# Editing a minibinder against a HigA family antidote protein

The target is an addiction module antidote protein of the HigA family, from Hyphomicrobiales.

Target sequence: MNAETDISPAREADLNEISAQDVEDILADYRSADDVTPMHPGELYRIWVMERRNLKVVDVARIAGISREMLHRILRGDAPITARTALGLAEAANNEPEFWLRAQMIYDLWHERERRRAKSAACA

Starting binder: MKKYTAREIFKAAKENDVPANMVQAVILAIKEDPEFGKELIEDIKERYEKNPDKPLVELFLGLQ

A model of the two together, with the target as the first chain:
Amino acid sequence: MNAETDISPAREADLNEISAQDVEDILADYRSADDVTPMHPGELYRIWVMERRNLKVVDVARIAGISREMLHRILRGDAPITARTALGLAEAANNEPEFWLRAQMIYDLWHERERRRAKSAACA
Amino acid sequence: MKKYTAREIFKAAKENDVPANMVQAVILAIKEDPEFGKELIEDIKERYEKNPDKPLVELFLGLQ
């Protein structure tokens, strides 16, 4: 039995895997960018789900149980993704609603922290 | 045609000034929804391998 021969097929399959250590190494490379504005999750949905998969607004709005106008607002970043819309949007995307809610939480917290930072600076 | 690992794609993203918020969003997808995150990184890898002259930021944005 040759251990190197057994490794080669597994290594090629592993080219697509990202380990927990890889995640930490990548995040460390971007630590100095902590003050960068997060992307709105609606914009991520537009790019990664609608455009990448060529999905139609009418179909996604129907699956998500929201109006086309509300979906357009979400996709522009003009309306938040809520728990209710996250369930529908994730169903249409065939992914987990927690991702969309986490992205929204990060976006909201960053903007609230920035608002507070700017208010404190103005009072100085 | 050169093949890339996911790790090499992220290293190239840093070296090619892909905005940090785009990279952080892909990492969030990998952590919160591994199957969805793998799909995203696979698509980016395949497009980069097929057309390495295309700016990497366009691949993260899903532009053709």
């Amino acid at each position: 039995m040759n251990a190197e021969t057994d490794i080669s097929p597994a290594r090629e399959a592993d080219l697509n895997e990202i380990s927990a250590q890889d995640v930490e190494d990548i995040l460390a490379d971007y630590r100095s960018a902590d003050d960068v504005t997060p992307m709105h999750p609606g914009e991520l949905y537009r790019i990664w789900v609608m455009e990448r998969r060529n999905l139609k607004v009418v179909d996604v709005a129907r699956i998500a149980g929201i109006s086309r106008e509300m979906l357009h607002r979400i996709l522009r970043g003009d309306a938040p993704i809520t728990a209710r819309t996250a369930l529908g949007l994730a169903e249409a995307a065939n992914n987990e609603p927690e991702f969309w809610l986490r992205a929204q939480m990060i976006y909201d917290l960053w903007h609230e922290r920035e608002r507070r930072r700017a208010k404190s600076a103005a009072c100085a | 045609m050169k093949k890339y690992t996911a790790r090499e794609i992220f290293k190239a993203a840093k070296e090619n000034d892909v905005p940090a918020n785009m990279v952080q969003a892909v990492i969030l997808a990998i952590k919160e929804d591994p199957e969805f995150g793998k799909e995203l990184i696979e698509d980016i890898k395949e497009r980069y391998e097929k057309n390495p002259d295309k700016p990497l930021v366009e691949l993260f944005l899903g532009l053709q």

All structures and binding effects described here are computed predictions, not measurements.

## 1. Positions 7 and 27

The binder edits are R to K at position 7, which forms salt bridges with target D22 and D25, and I to L at position 27, which lies against target I26 and L27. The pair is a predicted gain for binding and becomes the running best. K7 rests against target I18 and D22, and the new leucine also reaches target V23. Fuller hydrophobic coverage may outweigh the lost salt bridges.

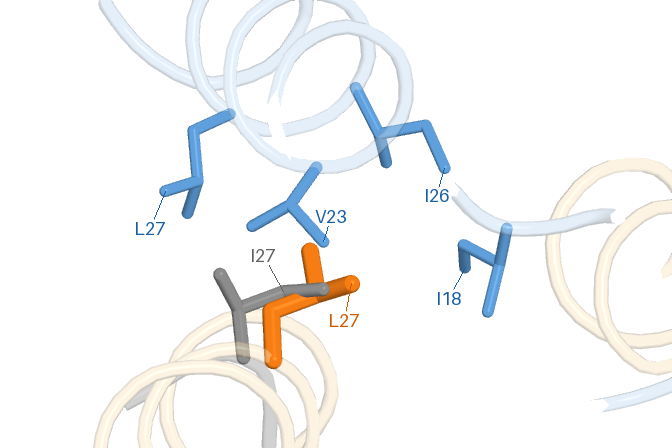
I to L at position 27 near target I18, V23, I26 and L27, with the old side chain gray, the new orange and the target blue. The close-ups each come from a single predicted structure, whose polar contacts are dashed; only those that persist from model to model count as bonds in the text.

## 2. Positions 18 and 23

This step changes V to L at position 18, a loop residue without steady target contact, and V to I at position 23, which touches target Y30. The variant is predicted to bind far more loosely than the running best. No reliable complex emerges, so contacts cannot explain the loss.

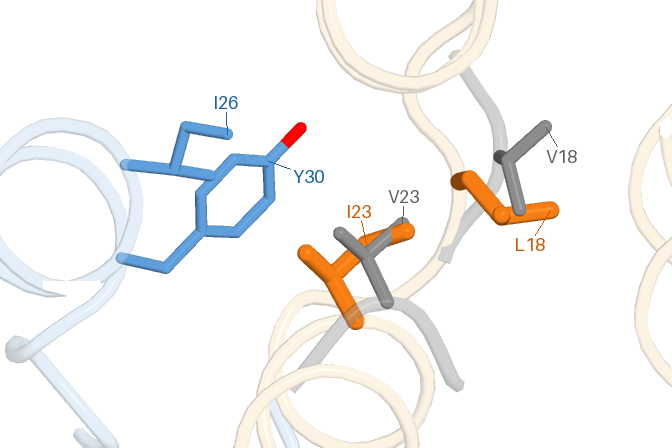
V to L at position 18 and V to I at position 23, with target I26 and Y30.

## 3. Positions 32 and 33

E to A at position 32 replaces a salt-bridge partner of target R102. D to R at position 33 replaces a loop residue hydrogen-bonded to target N95 and the E96 backbone. Introducing both lowers predicted affinity. A32 only grazes R102, R33 finds no steady partner, and the binder shifts, breaking the hydrogen bond from its N21 to target T37. Both acids may help hold it in place.

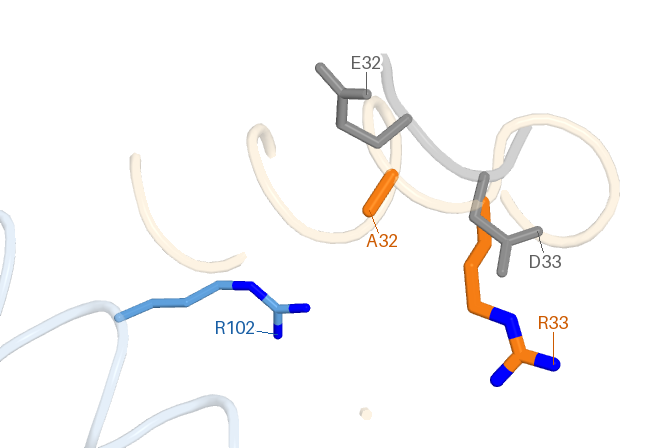
E to A at position 32 and D to R at position 33, overlaid near target R102.

## 4. Positions 29 and 33

A to K at position 29, which touches target F99, accompanies D to E at position 33, the link to target N95 and E96. The computed result is a loss relative to the running best. K29 forms a salt bridge with target E96, but E33 makes no steady contact and the binder shifts similarly. Because glutamate keeps the charge, aspartate's shorter reach may be what matters.

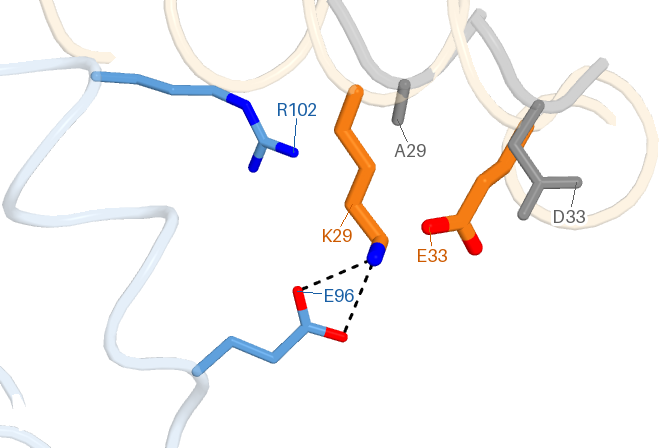
A to K at position 29 and D to E at position 33, overlaid near target E96 and R102.

## 5. Positions 22 and 63

The edits are M to D at position 22, which sits against target M39, and L to T at position 63, which has no steady contact. The predicted effect is unfavorable for binding. D22 on the binder hardly reaches M39, and T63 remains unengaged. A short, charged side chain probably suits this nonpolar site poorly.

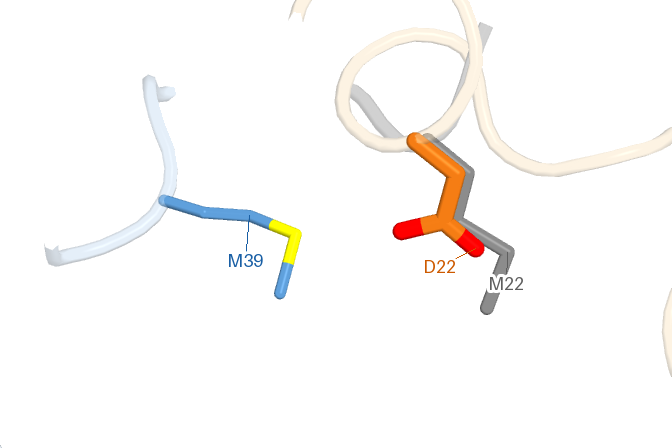
M to D at position 22 beside target M39.

## 6. Positions 6 and 33

A to G at position 6, which brushes target I18, is paired with D to R at position 33, again replacing the partner of target N95 and E96. This is a large predicted loss for binding. R33 has no steady contact, and the binder shifts. G6 makes a backbone hydrogen bond with target L15, as alanine does in steps 3 and 4. All three shifts share the removal of D33, suggesting that it sets the binder's position.

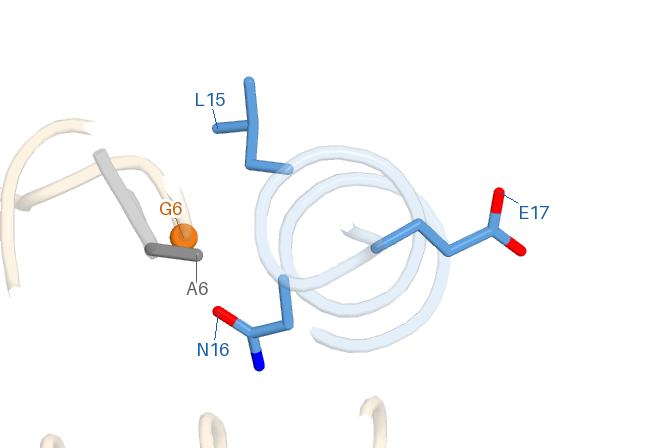
A to G at position 6, overlaid near target L15, N16 and E17.

## 7. Positions 22 and 35

This step changes M to L at position 22, against target M39, and E to K at position 35, which has no steady contact. The variant is predicted to bind more tightly and becomes the running best. L22 keeps the M39 contact, K35 grazes target N94, and the backbone of binder F60 gains a hydrogen bond to target W48. Leucine may provide nonpolar packing with less flexibility, though neither edit is tested alone.

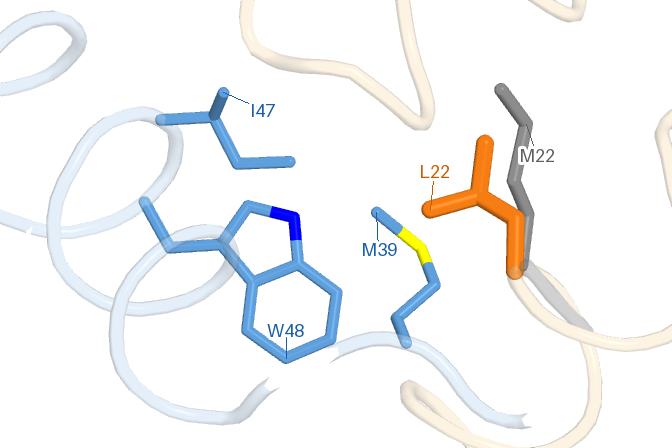
M to L at position 22 near target M39, I47 and W48.

## 8. Positions 26 and 61

The edits are V to L at position 26, against target W48, and L to K at position 61, which only skims target I47 and W48. Introducing them raises predicted affinity, and both are carried forward. Binder L26 stays on W48, L22 now joins it, and K61 lies against I47. The likely benefit is fuller packing around the tryptophan, with lysine's hydrocarbon stem covering its neighbor.

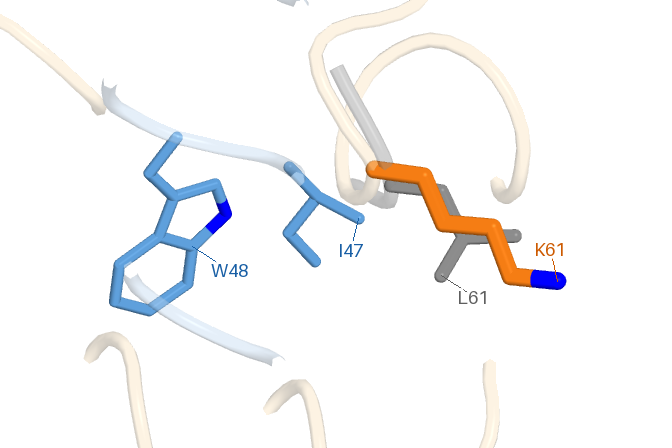
L to K at position 61 beside target I47 and W48.

## 9. Positions 28 and 62

L to G at position 28, nestled among target F99, R102, A103 and I106, comes with G to M at position 62, which grazes target I47 and R52. The modelled result is a large loss relative to the running best. M62 reaches target W48 and R52, but G28 loses its steady contacts. Glycine probably leaves a cavity and may also weaken the helix.

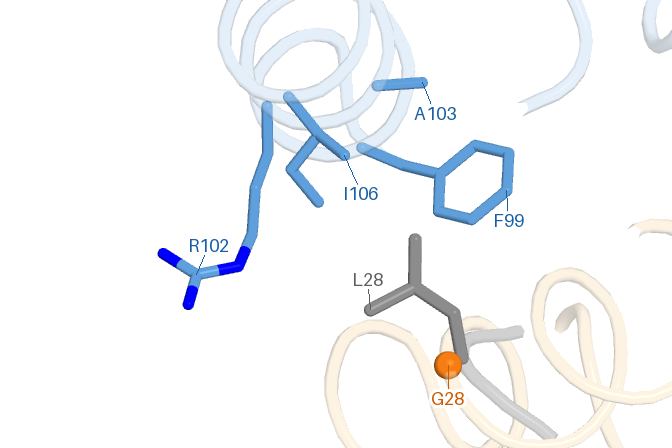
L to G at position 28, with target F99, R102, A103 and I106.

## 10. Positions 20 and 63

The edits are A to F at position 20, against target Y30, and L to K at position 63, in faint contact with target E51. The predicted effect is roughly neutral, and the running best stands. F20 touches target L27 and Y30, while K63 has no steady partner. Binder Q24 leaves Y30 and L22 leaves target W48, possibly cancelling the added packing.

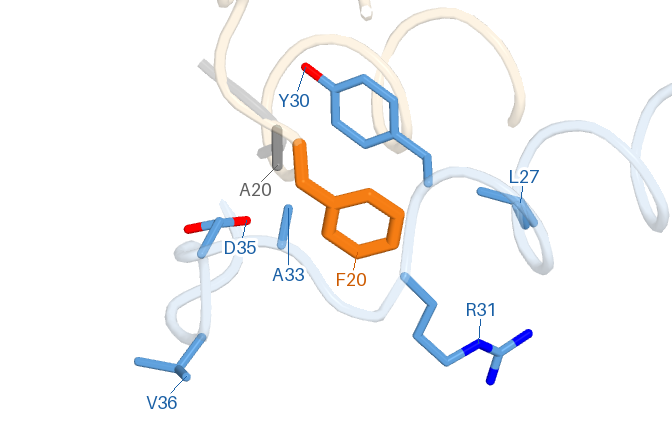
A to F at position 20 near target L27, Y30 and V36.

## 11. Positions 32 and 40

E to L at position 32, now only brushing target R102, accompanies L to N at position 40, which covers target W48 and R52. The pair is a large predicted loss for binding. L32 has no steady contact, N40 retains only W48, and the binder shifts, breaking the salt bridge from its E39 to R52. Polar asparagine probably covers this patch less well than leucine.

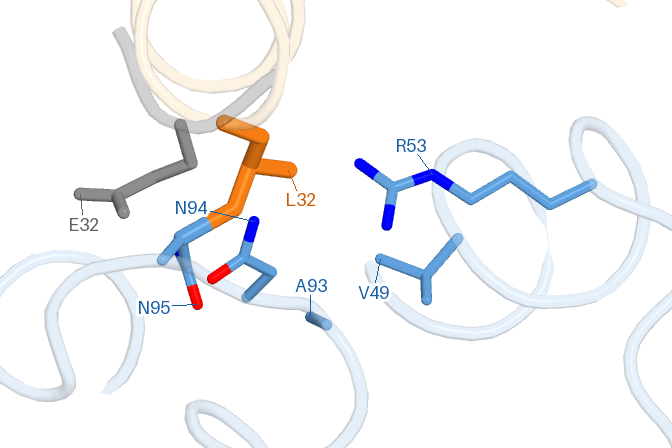
E to L at position 32, overlaid near target V49, R53 and N95.

## 12. Positions 22 and 27

This step changes L to F at position 22, against target M39 and W48, and L to F at position 27, against target V23, I26 and L27. Predicted binding is far looser than for the running best. F22 trades W48 for target I47, and F27 leaves I26 and L27 for target I18, S19 and A20, keeping V23. The rings may be too bulky for the sites leucine fills.

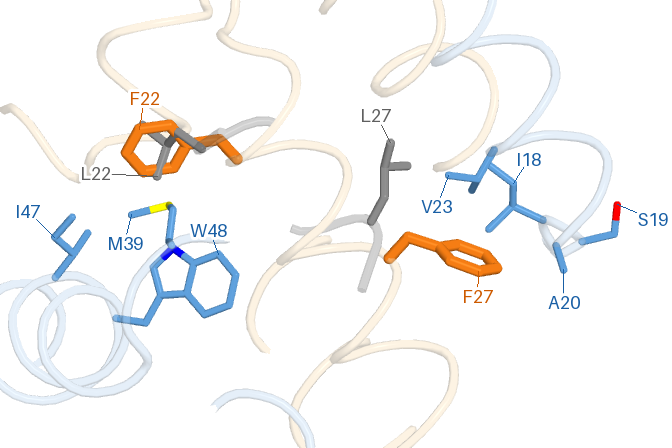
L to F at positions 22 and 27, with target I18, V23, M39, I47 and W48.

## 13. Positions 23 and 32

The edits are V to L at position 23, against target Y30, and E to H at position 32, at the fringe of target R102. Introducing them sharply lowers predicted affinity. H32 rests on R102, but L23 scarcely touches Y30, the binder shifts, and its L28 leaves target F99. Either edit could be disturbing the fit.

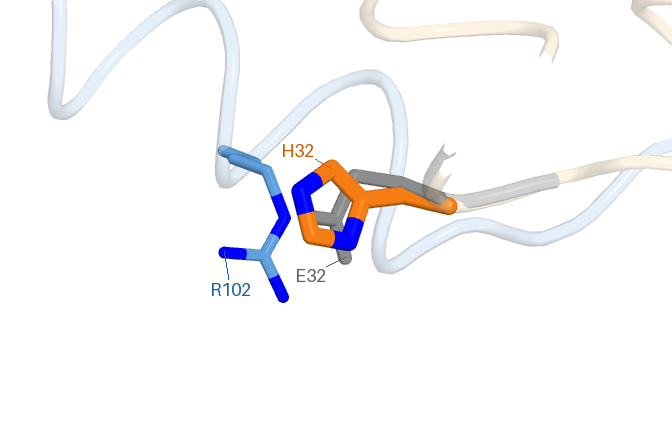
E to H at position 32, overlaid near target R102.

## 14. Positions 10 and 32

F to Q at position 10, which covers target I18 and I26, is paired with E to K at position 32, lightly touching target R102. The computed result is a large loss relative to the running best. No dependable binding geometry is found. Losing a hydrophobic ring and placing positive charge near arginine are both plausible causes.

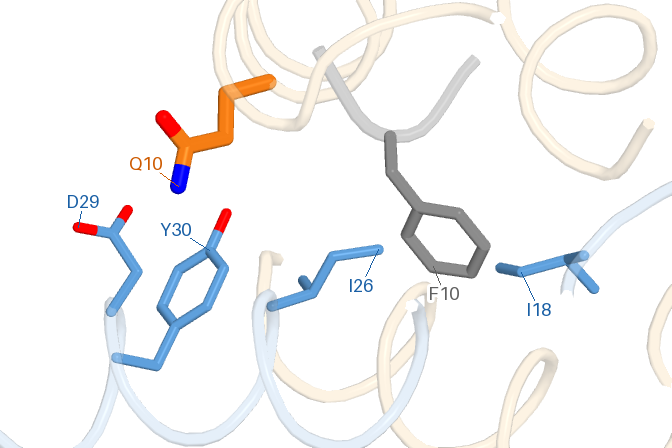
F to Q at position 10, overlaid near target I18, I26, D29 and Y30.

## 15. Positions 36 and 60

F to R at position 36 replaces a ring surrounded by target W48, V49, N95, F99 and W100. F to V at position 60 alters the residue whose backbone bonds to W48. The predicted effect is strongly unfavorable, and the complex cannot be modelled reliably. Burying charge in that largely hydrophobic pocket is probably costly, although V60 may contribute.

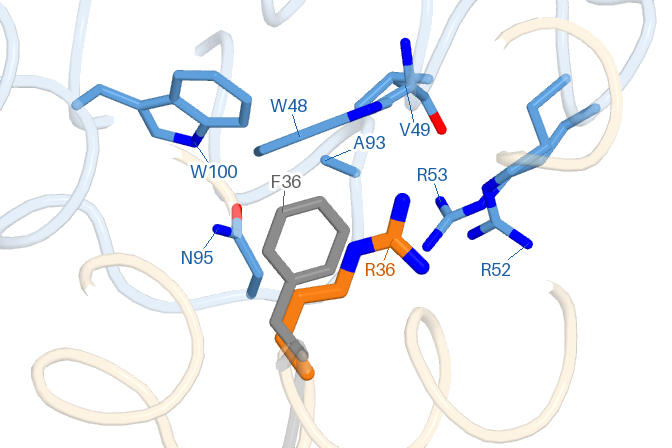
F to R at position 36, overlaid near target W48, V49, R52, N95 and W100.

## 16. Positions 21 and 22

The edits are N to G at position 21, which bonds to the target T37 backbone and touches M39, and L to M at position 22, against target M39 and W48. This is a large predicted loss for binding. M22 keeps both contacts, whereas G21 merely skims the target loop from V36 to M39. The missing hydrogen bond is a likely cause.

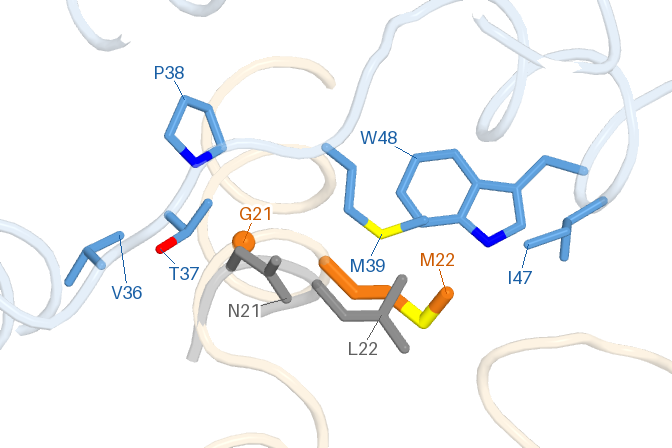
N to G at position 21 and L to M at position 22, with target T37, M39 and W48.

## 17. Positions 24 and 45

This step changes Q to E at position 24, against target L27 and Y30, and K to V at position 45, a salt-bridge partner of target E17. The variant is expected to bind more loosely than the running best. The new glutamate only grazes target L27 and V36, and V45 has no steady contact. Extra charge on a nonpolar surface and the lost ion pair may both count.

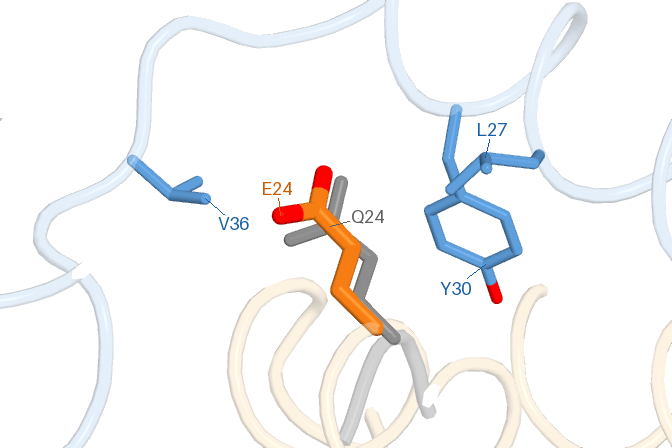
Q to E at position 24 near target L27, Y30 and V36.

## 18. Positions 23 and 26

The edits are V to Y at position 23, against target Y30, and L to Q at position 26, against target W48. Introducing them lowers predicted affinity. Y23 touches target I26 and Y30, Q26 stays on W48, and binder Q24 leaves target L27. Glutamine may suit tryptophan less well than leucine, but the contacts do not settle the cause.

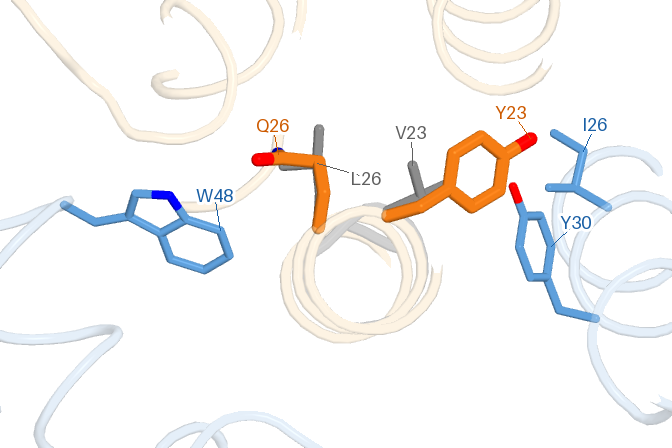
V to Y at position 23 and L to Q at position 26, with target I26, Y30 and W48.

## Final design

The best design combines the edits of steps 1, 7 and 8. It is predicted to bind far better than the start, through a confidently modelled interface.

Final binder: MKKYTAKEIFKAAKENDVPANLVQALLLAIKEDPKFGKELIEDIKERYEKNPDKPLVELFKGLQ

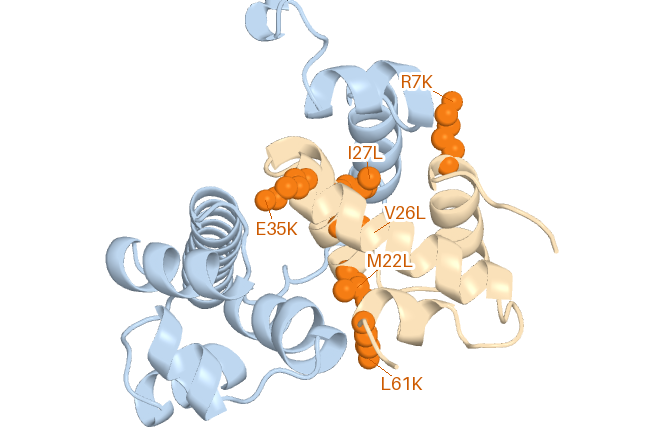
The final complex, with the target pale blue, the binder pale orange and side chains differing from the start as orange spheres.

## What the predictions favor

Because edits come in pairs, individual preferences are inferences. The predictions favor a hydrophobic center, with binder L22, L26, F36 and L40 around target W48, and binder L28 among target F99, R102, A103 and I106. Binder F10 and L27 cover the patch around target I26, while valine at position 23 meets target Y30.

The favored polar anchors are binder N21, bonded to the target T37 backbone, and binder D33, bonded to target N95 and E96. Lysines at positions 7 and 45 pair with target D22 and E17, and binder E39 pairs with target R52 and R53. Glutamate is best retained at position 32, despite its slight final contact.

The predictions disfavor glycine at positions 21 and 28, polar or charged replacements in the hydrophobic center, phenylalanine at positions 22 and 27 together, and longer side chains at positions 23 and 33.